A lone tryptophan near the end of the last helix marks the binding site on this target, chorismate mutase from Sulfuricurvum. The site also takes in a neighbouring loop and the C-terminal tail. The binder is a 119-residue nanobody, numbered sequentially along its chain. All structures and binding effects here are computed predictions, not measurements.

Target: MTSLPDIRSAIDKIDSKIIALIADRRSLVLSAAPFKDSPVGETGVRVPERITSMLLSIRLQADEKGLDPDFMEKLFSELIEHSIGLEHEEWLSLAENK

Starting design, the initial running best: QVQLVESGGGLVQAGGTLKLSCAASGSSFSILAMAWYRQAPGKQRELVASILSDGYTYYADSVKGRFTISKDNAENTLYLRMNSLKPEDTAVYYCKAVVSEGGRRLGYWGQGTQVTVSS

Predicted structure:
């Protein structure tokens, strides 16, 4: 890789892989909804303790990779909040219609 | 069984405010969550906002910051306060309740209330 166009092309390919992994993550998030018995508690849709744990792990991994932990936490916070919304919507939809 | 009756819809100019209500009644149930959905002509019904039994709220990105969901547990009434309304908010708004009834998780829908936002 010896040119700016080559570097940009390589970044575009990485971005495509990131998008694919985000899609995979989304599928797993939706797959969790049927296992939620209640809207609250450990098996609930939004679990604050779980979110805190995920973000701590993300910060530690970012630091290990030489990435800015604050930036990575902000990025994953947006992803996690979006994902909770998707799972919540799925959970609501799984109730037996009357 | 649960009955849901929406009210508060109407015609409003862009930038205006409306407050929707959904009264829940019936017997032998525990409400796990309540939600507002909307359906514009030719589109799929979409989740707008919801509130869980513990008070946690969720909002669709398109309404976040403009709409507020709340619930009066004493009156068993769900509210949606809609500020800064836009023409794209025009839809029939439906109330949904997810309940535990006889050990089963059931979803009940209201009949809907029309919201029309003129430009």

Variant 1 is R105F/L106I, in CDR3. Binder R105 lies against target W91 and A95 and hydrogen-bonds to the backbones of K36 and E96, while binder L106 touches target E96 and K98. Following these mutations, the target is predicted to be bound worse than by the running best. No reliable pose emerges. Losing arginine's polar tip or branching the chain beside the target's tail could each be responsible.

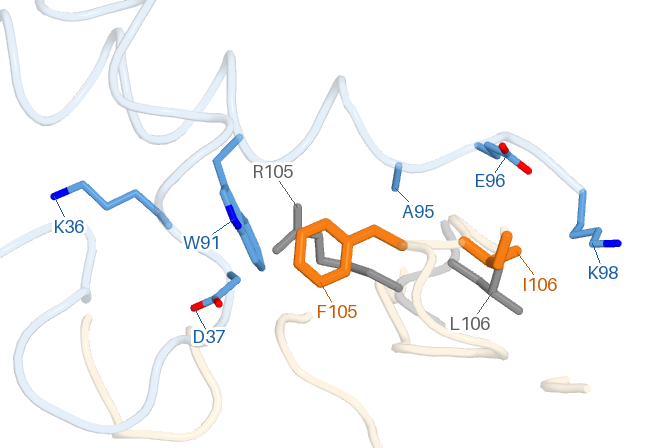
R105F/L106I near target K36, W91, E96 and K98, with old side chains gray, new ones orange and target residues blue. These views use one predicted model apiece and draw its polar contacts as dashes; the text counts only contacts that most of the models share.

Variant 2 is L32A/Y108F. Binder L32, in CDR1, touches target P39 and W91, and Y108, in CDR3, rests on target K98. As a result of the pair, predicted affinity roughly holds, and neither is kept. A32 reaches only P39, while F108 still meets K98, suggesting that the hydroxyl is dispensable. Binder S100 gains a hydrogen bond to the target's D37 backbone, which may offset the lost packing.

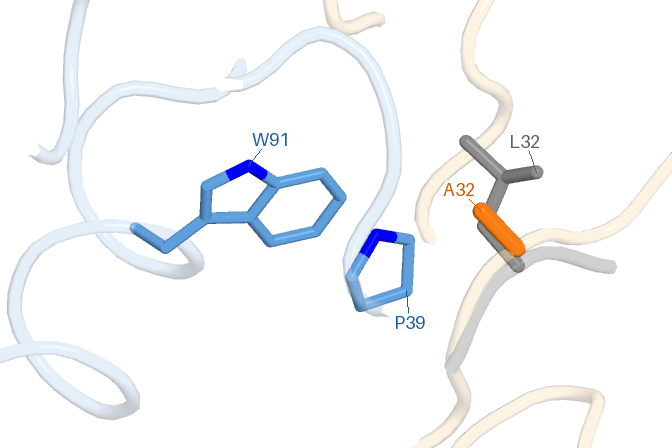
L32A beside target P39 and W91.

Variant 3 is K96V/G107E, in CDR3. Binder K96 hydrogen-bonds to the backbone of target L92, and G107 pairs backbone to backbone with target E96 and K98. Computed affinity, with the running best as reference, decreases sharply. The binder cannot be placed with confidence. Valine cannot make lysine's hydrogen bond, and glutamate may crowd the tail or repel target E96.

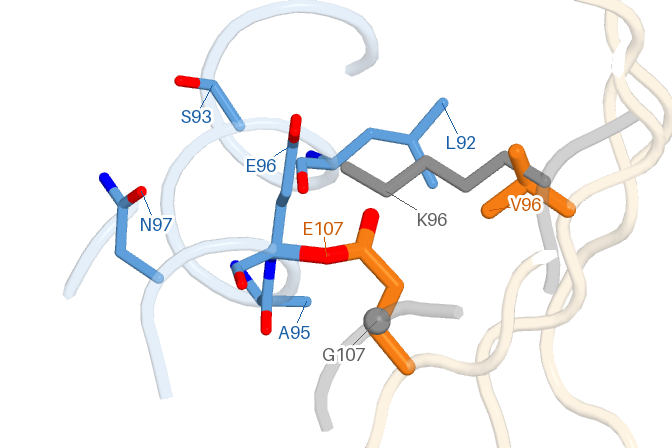
K96V/G107E with target L92, A95 and E96.

Variant 4 is D54I/G107Y. Binder D54, in CDR2, touches target V40, and G107 runs along the target's tail. The expectation is that these mutations greatly weaken binding. The pose is uncertain. A tyrosine ring may not fit where the backbones approach so closely, though losing the acid at 54 could also matter.

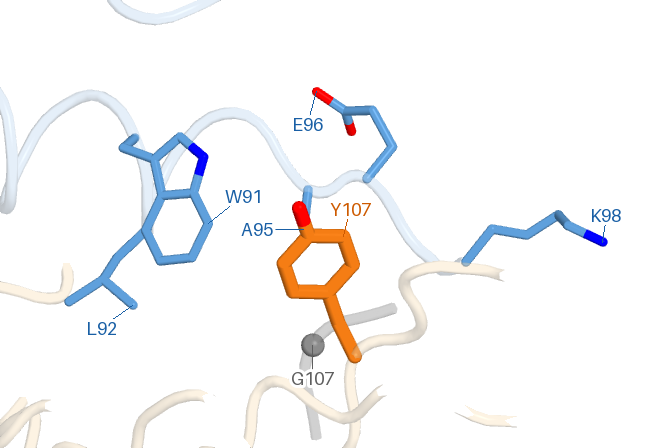
G107Y among target W91, L92, A95, E96 and K98.

Variant 5 is S53G/Y58S, in CDR2. Binder S53 grazes target P39 and V40, and Y58 lies on target G85 and H88. Following the change, modelled binding is worse than with the running best, and no dependable pose appears. Serine is probably too short to cover the helix surface left open by G85, and glycine may loosen CDR2.

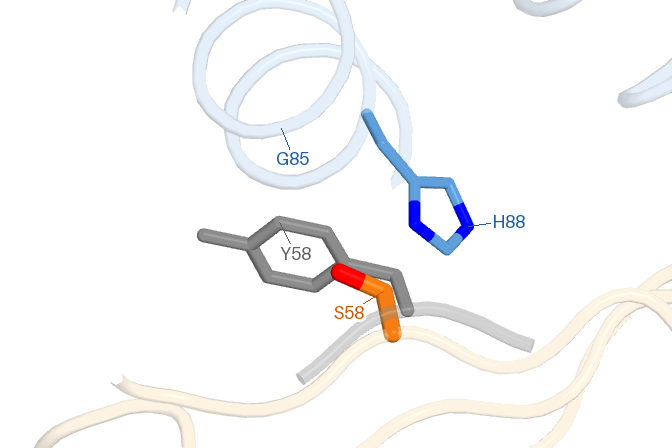
Y58S opposite target G85 and H88.

Variant 6 is A35T/Y58H. Binder A35, in CDR1, just reaches target L92, and Y58 covers target G85 and H88. As a result of these mutations, predicted affinity decreases. The contacts are unresolved. A smaller, more polar ring may cover the helix less well, or threonine may be cramped at 35.

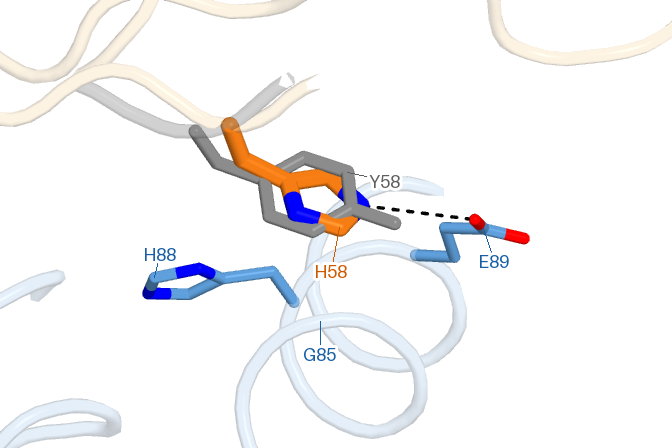
Y58H with target G85, H88 and E89.

Variant 7 is L32S/D54A. Binder L32 bridges target P39 and W91, and D54 meets target V40. Relative to the running best, computed affinity falls steeply, with no trustworthy pose. Alanine at 32 is tolerated in variant 2, so lost bulk alone is an unlikely cause. Serine's polarity or the trimming of D54 seems more plausible.

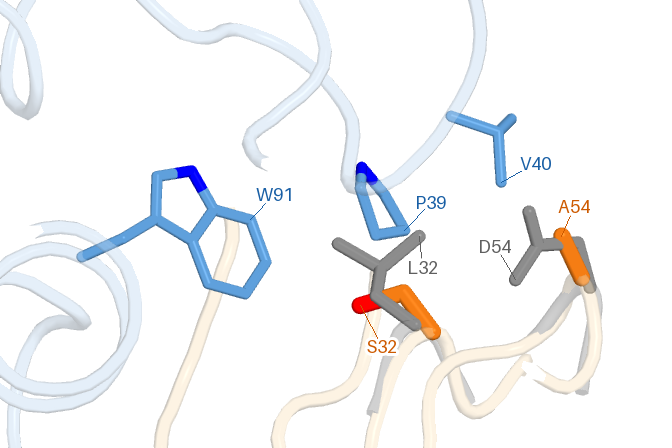
L32S/D54A laid onto the earlier design's pose, with target P39, V40 and W91.

Variant 8 is Y58R/E101L. Binder Y58 sits on target G85 and H88, while E101, in CDR3, has no consistent partner. The prediction is that the pair leaves binding about unchanged, and it is not carried forward. R58 stretches over target I84, G85 and H88, forming a salt bridge with E81 and a hydrogen bond to its backbone. A long side chain can apparently stand in for the ring. Elsewhere, binder R104 nears the like-charged target K98 and binder R105 loses its bond to target K36, perhaps cancelling any gain.

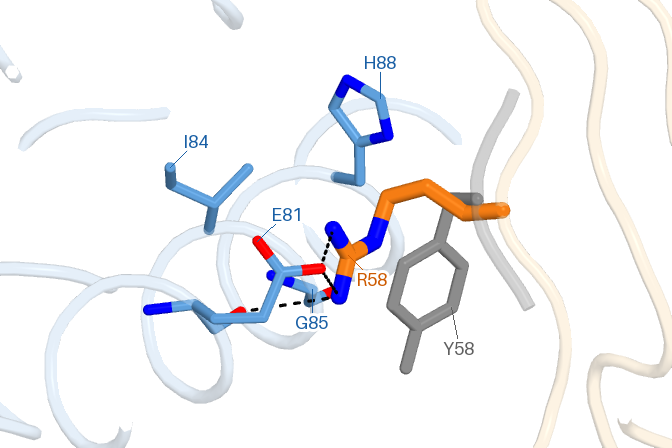
Y58R with target E81, I84, G85 and H88.

Variant 9 is S53V/Y108Q. Binder S53 brushes target P39 and V40, and Y108 leans on target K98. Following these mutations, the target is expected to be bound worse than by the running best. The model settles on no clear pose. Glutamine probably offers the lysine's carbon chain less surface than a ring does, and valine's share is unknown.

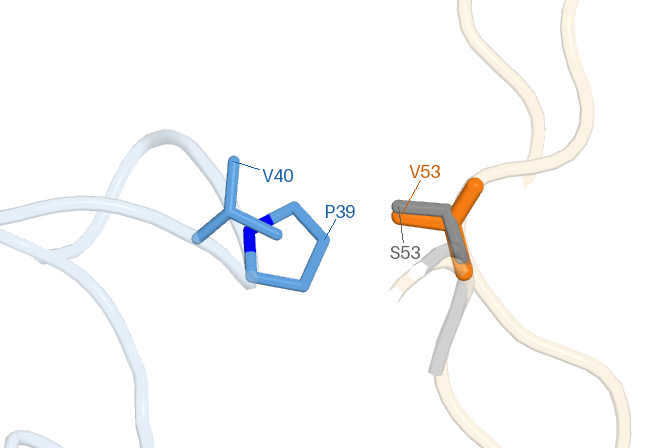
S53V near target P39 and V40.

Variant 10 is S50R/D54L, in CDR2. Binder S50 touches and hydrogen-bonds to target H88, and D54 contacts target V40. As a result of the pair, predicted affinity drops heavily, and the placement is unreliable. Arginine may be too large for the space against H88, and position 54 again loses its acid.

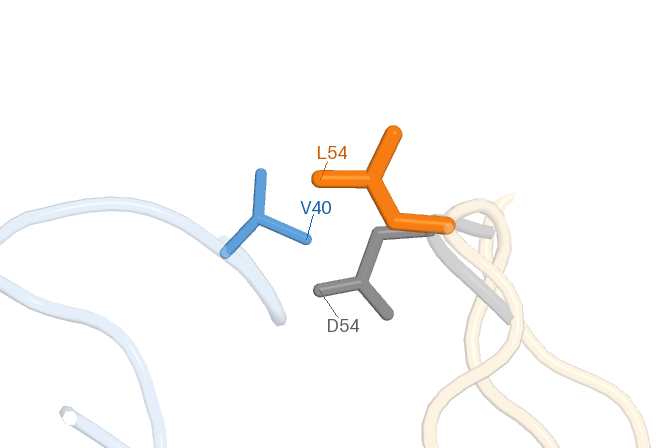
D54L laid onto the earlier design's pose, beside target V40.

Variant 11 is S50G/K96S. Binder S50 hydrogen-bonds to target H88, and binder K96 to the backbone of target L92. Modelled affinity, set against the running best, decreases greatly. No convincing complex forms. Glycine has no hydroxyl and serine lacks lysine's reach, so both polar anchors on the helix are probably gone.

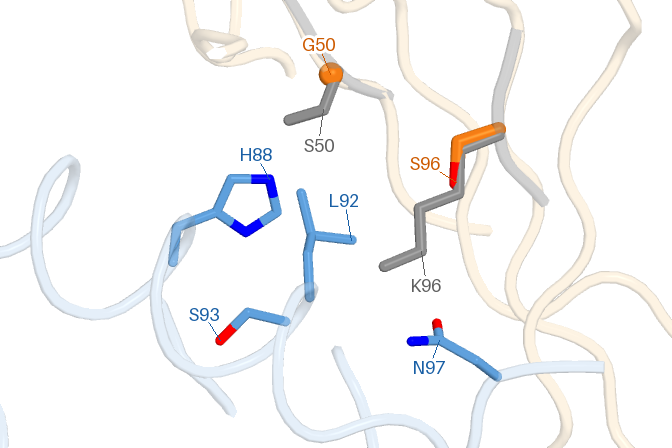
S50G/K96S laid onto the earlier design's pose, with target H88, L92, S93 and N97.

Variant 12 is L106Q/G107I. Both binder residues meet target E96 and K98, L106 by packing and G107 through backbone hydrogen bonds. The calculation suggests that the pair severely weakens binding. It yields no firm pose. As with glutamate and tyrosine, bulk at 107 may push the backbones apart, although none of these substitutions is tested alone.

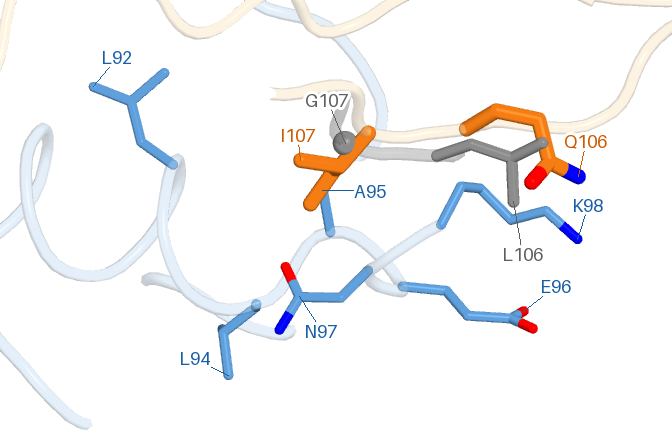
L106Q/G107I laid onto the earlier design's pose, with target A95, E96, N97 and K98.

Variant 13 is L52V/G107A. Binder L52, in CDR2, lies between target P39 and H88, and G107 pairs with the target's tail. Following these mutations, the target is predicted to be bound far better, and this variant becomes the running best. A107 keeps the backbone bonds and adds contact with target A95. V52 only skims H88, while binder Y58 now also reaches target I84. A methyl at 107 plausibly fills a small gap and stiffens the strand, and valine may let CDR2 settle closer. The credit cannot be divided between them.

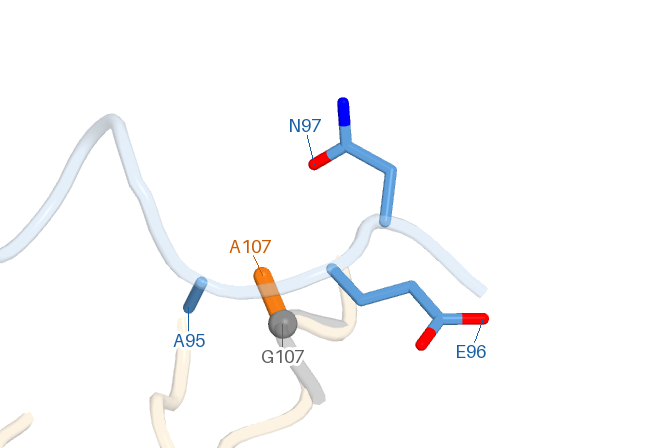
G107A beside target A95, E96 and N97.

Variant 14 adds A33K/Y56F to this design. Binder A33, in CDR1, lightly touches target W91 and L92, and Y56, in CDR2, lies against target R46. As a result of the additions, computed affinity decreases sharply, and the pose becomes doubtful. Lysine likely forces bulk and charge against a hydrophobic patch, though the missing tyrosine hydroxyl may contribute.

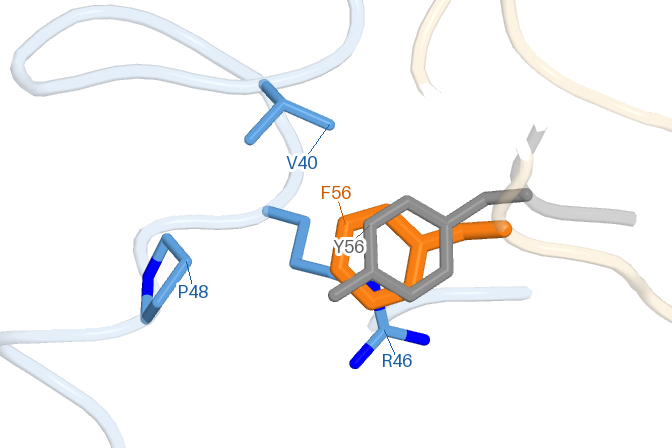
Y56F with target V40, R46 and P48.

Variant 15 is S50T/D54N. Binder S50 hydrogen-bonds to target H88, while D54 has no stable contact in the running best. With that design as reference, predicted affinity is much lower. T50 still touches H88 but loses the hydrogen bond, perhaps because its methyl turns the hydroxyl away. N54 touches target V40, and binder R105 gains a bond to the target's W91 backbone. These seem not to repay the lost bond, the lost charge, or both.

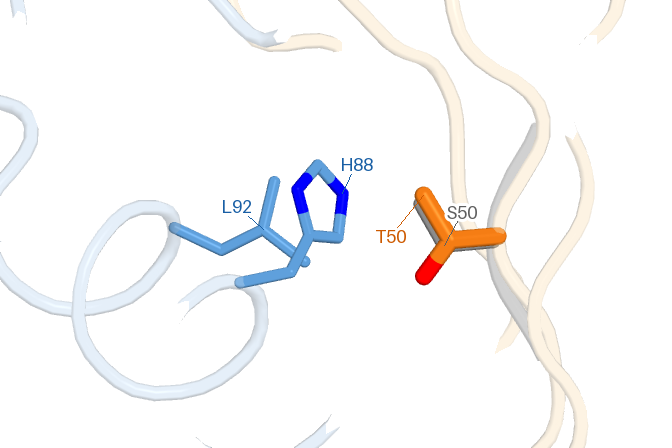
S50T near target H88 and L92.

Variant 16 is Y108Q alone, replacing the binder ring that rests on target K98. The prediction is that it weakens binding. Q108 hardly reaches the lysine, which supports the idea that a broad, flat side chain holds the end of the tail. This mutation could also account for variant 9.

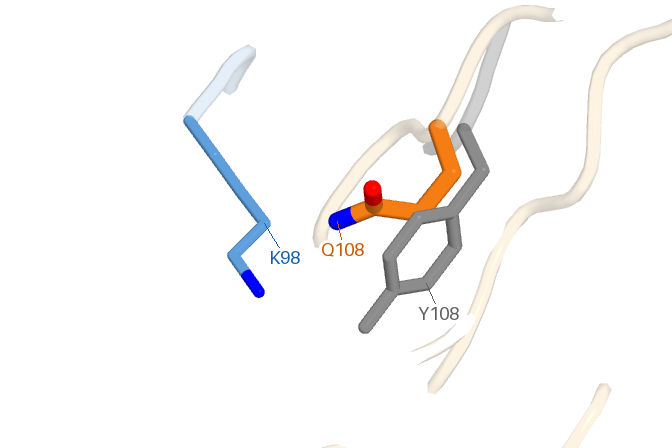
Y108Q beside target K98.

Variant 17 is M34E/S53T. Binder M34, in CDR1, has no persistent target contact, and S53 grazes target P39. Following the pair, the target is expected to be bound better, and both mutations join the running best. Neither new residue touches the target steadily, so the contacts do not explain the gain. Position 34 usually faces a nanobody's core, which makes glutamate there a choice to treat cautiously.

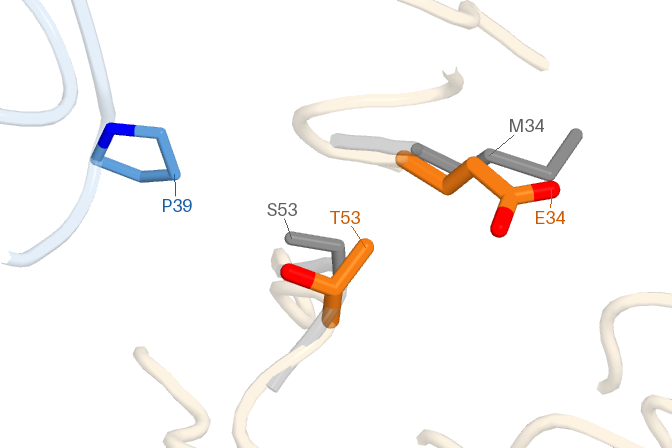
M34E/S53T with target P39.

Variant 18 is D54E. In the current running best, binder D54 touches target V40. As a result of the mutation, predicted affinity increases, and it is carried forward. E54 has the same partner. Its extra methylene may fit the valine better while leaving the charge in water.

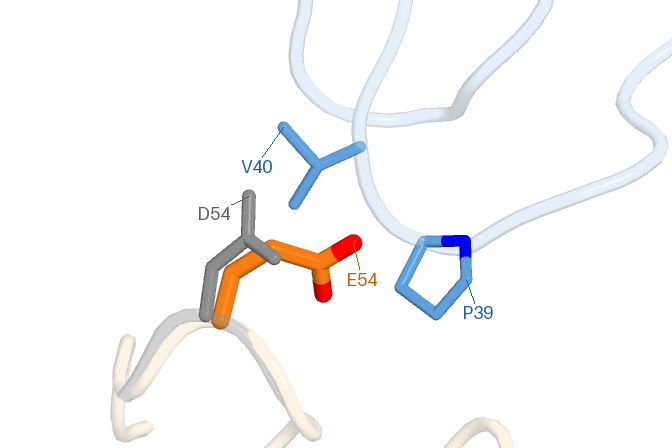
D54E beside target P39 and V40.

Variant 19 is Y58S/Y108Q. Binder Y58 now covers target I84, G85 and H88 and hydrogen-bonds to target R46, while Y108 rests on target K98. Computed affinity falls far below that of the running best, and no credible pose remains. Removing both rings probably strips packing from the helix and the tail at once.

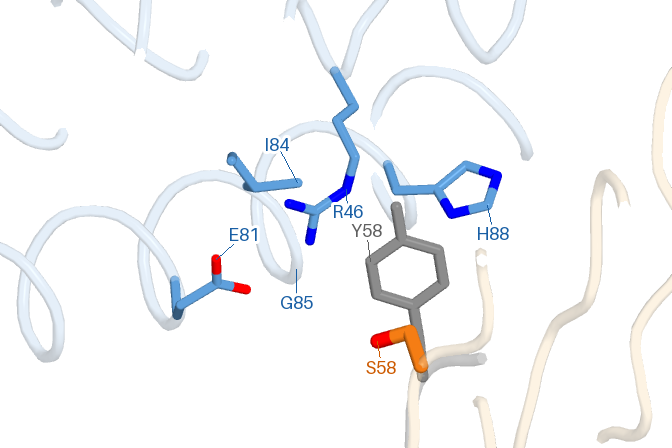
Y58S with target R46, I84, G85 and H88.

The overall best is variant 18, which carries M34E/L52V/S53T/D54E/G107A. It is predicted to bind far better than the starting design, with a confidently modelled interface.

Final design: QVQLVESGGGLVQAGGTLKLSCAASGSSFSILAEAWYRQAPGKQRELVASIVTEGYTYYADSVKGRFTISKDNAENTLYLRMNSLKPEDTAVYYCKAVVSEGGRRLAYWGQGTQVTVSS

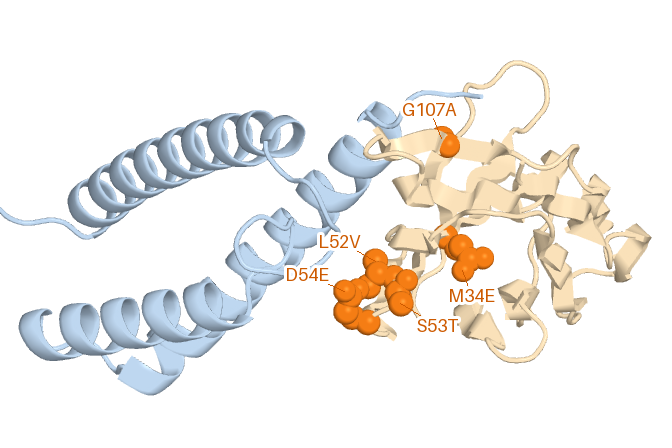
The whole final complex, target pale blue and binder pale orange, with side chains that differ from the start as orange spheres.

The predictions favor a binder whose CDR3 pairs backbone to backbone with target E96 and K98, through binder R105 and a small residue at 107, preferably alanine in company with V52. An aromatic ring at binder 108 covers target K98. Along the target's helix, they favor binder S50 bonding to target H88, binder K96 bonding to the backbone of target L92, and tyrosine, or possibly arginine, at binder 58 over target G85. Binder L32, V98 and R105 surround target W91, while binder Y56 lies against target R46 and glutamate at binder 54 meets target V40.

The predictions disfavor glutamine at binder 108. On the less certain evidence of paired mutations, they also disfavor bulky residues at 107, lysine at 33, serine or histidine at 58, removal of the acid at 54, and replacement of binder S50 or K96.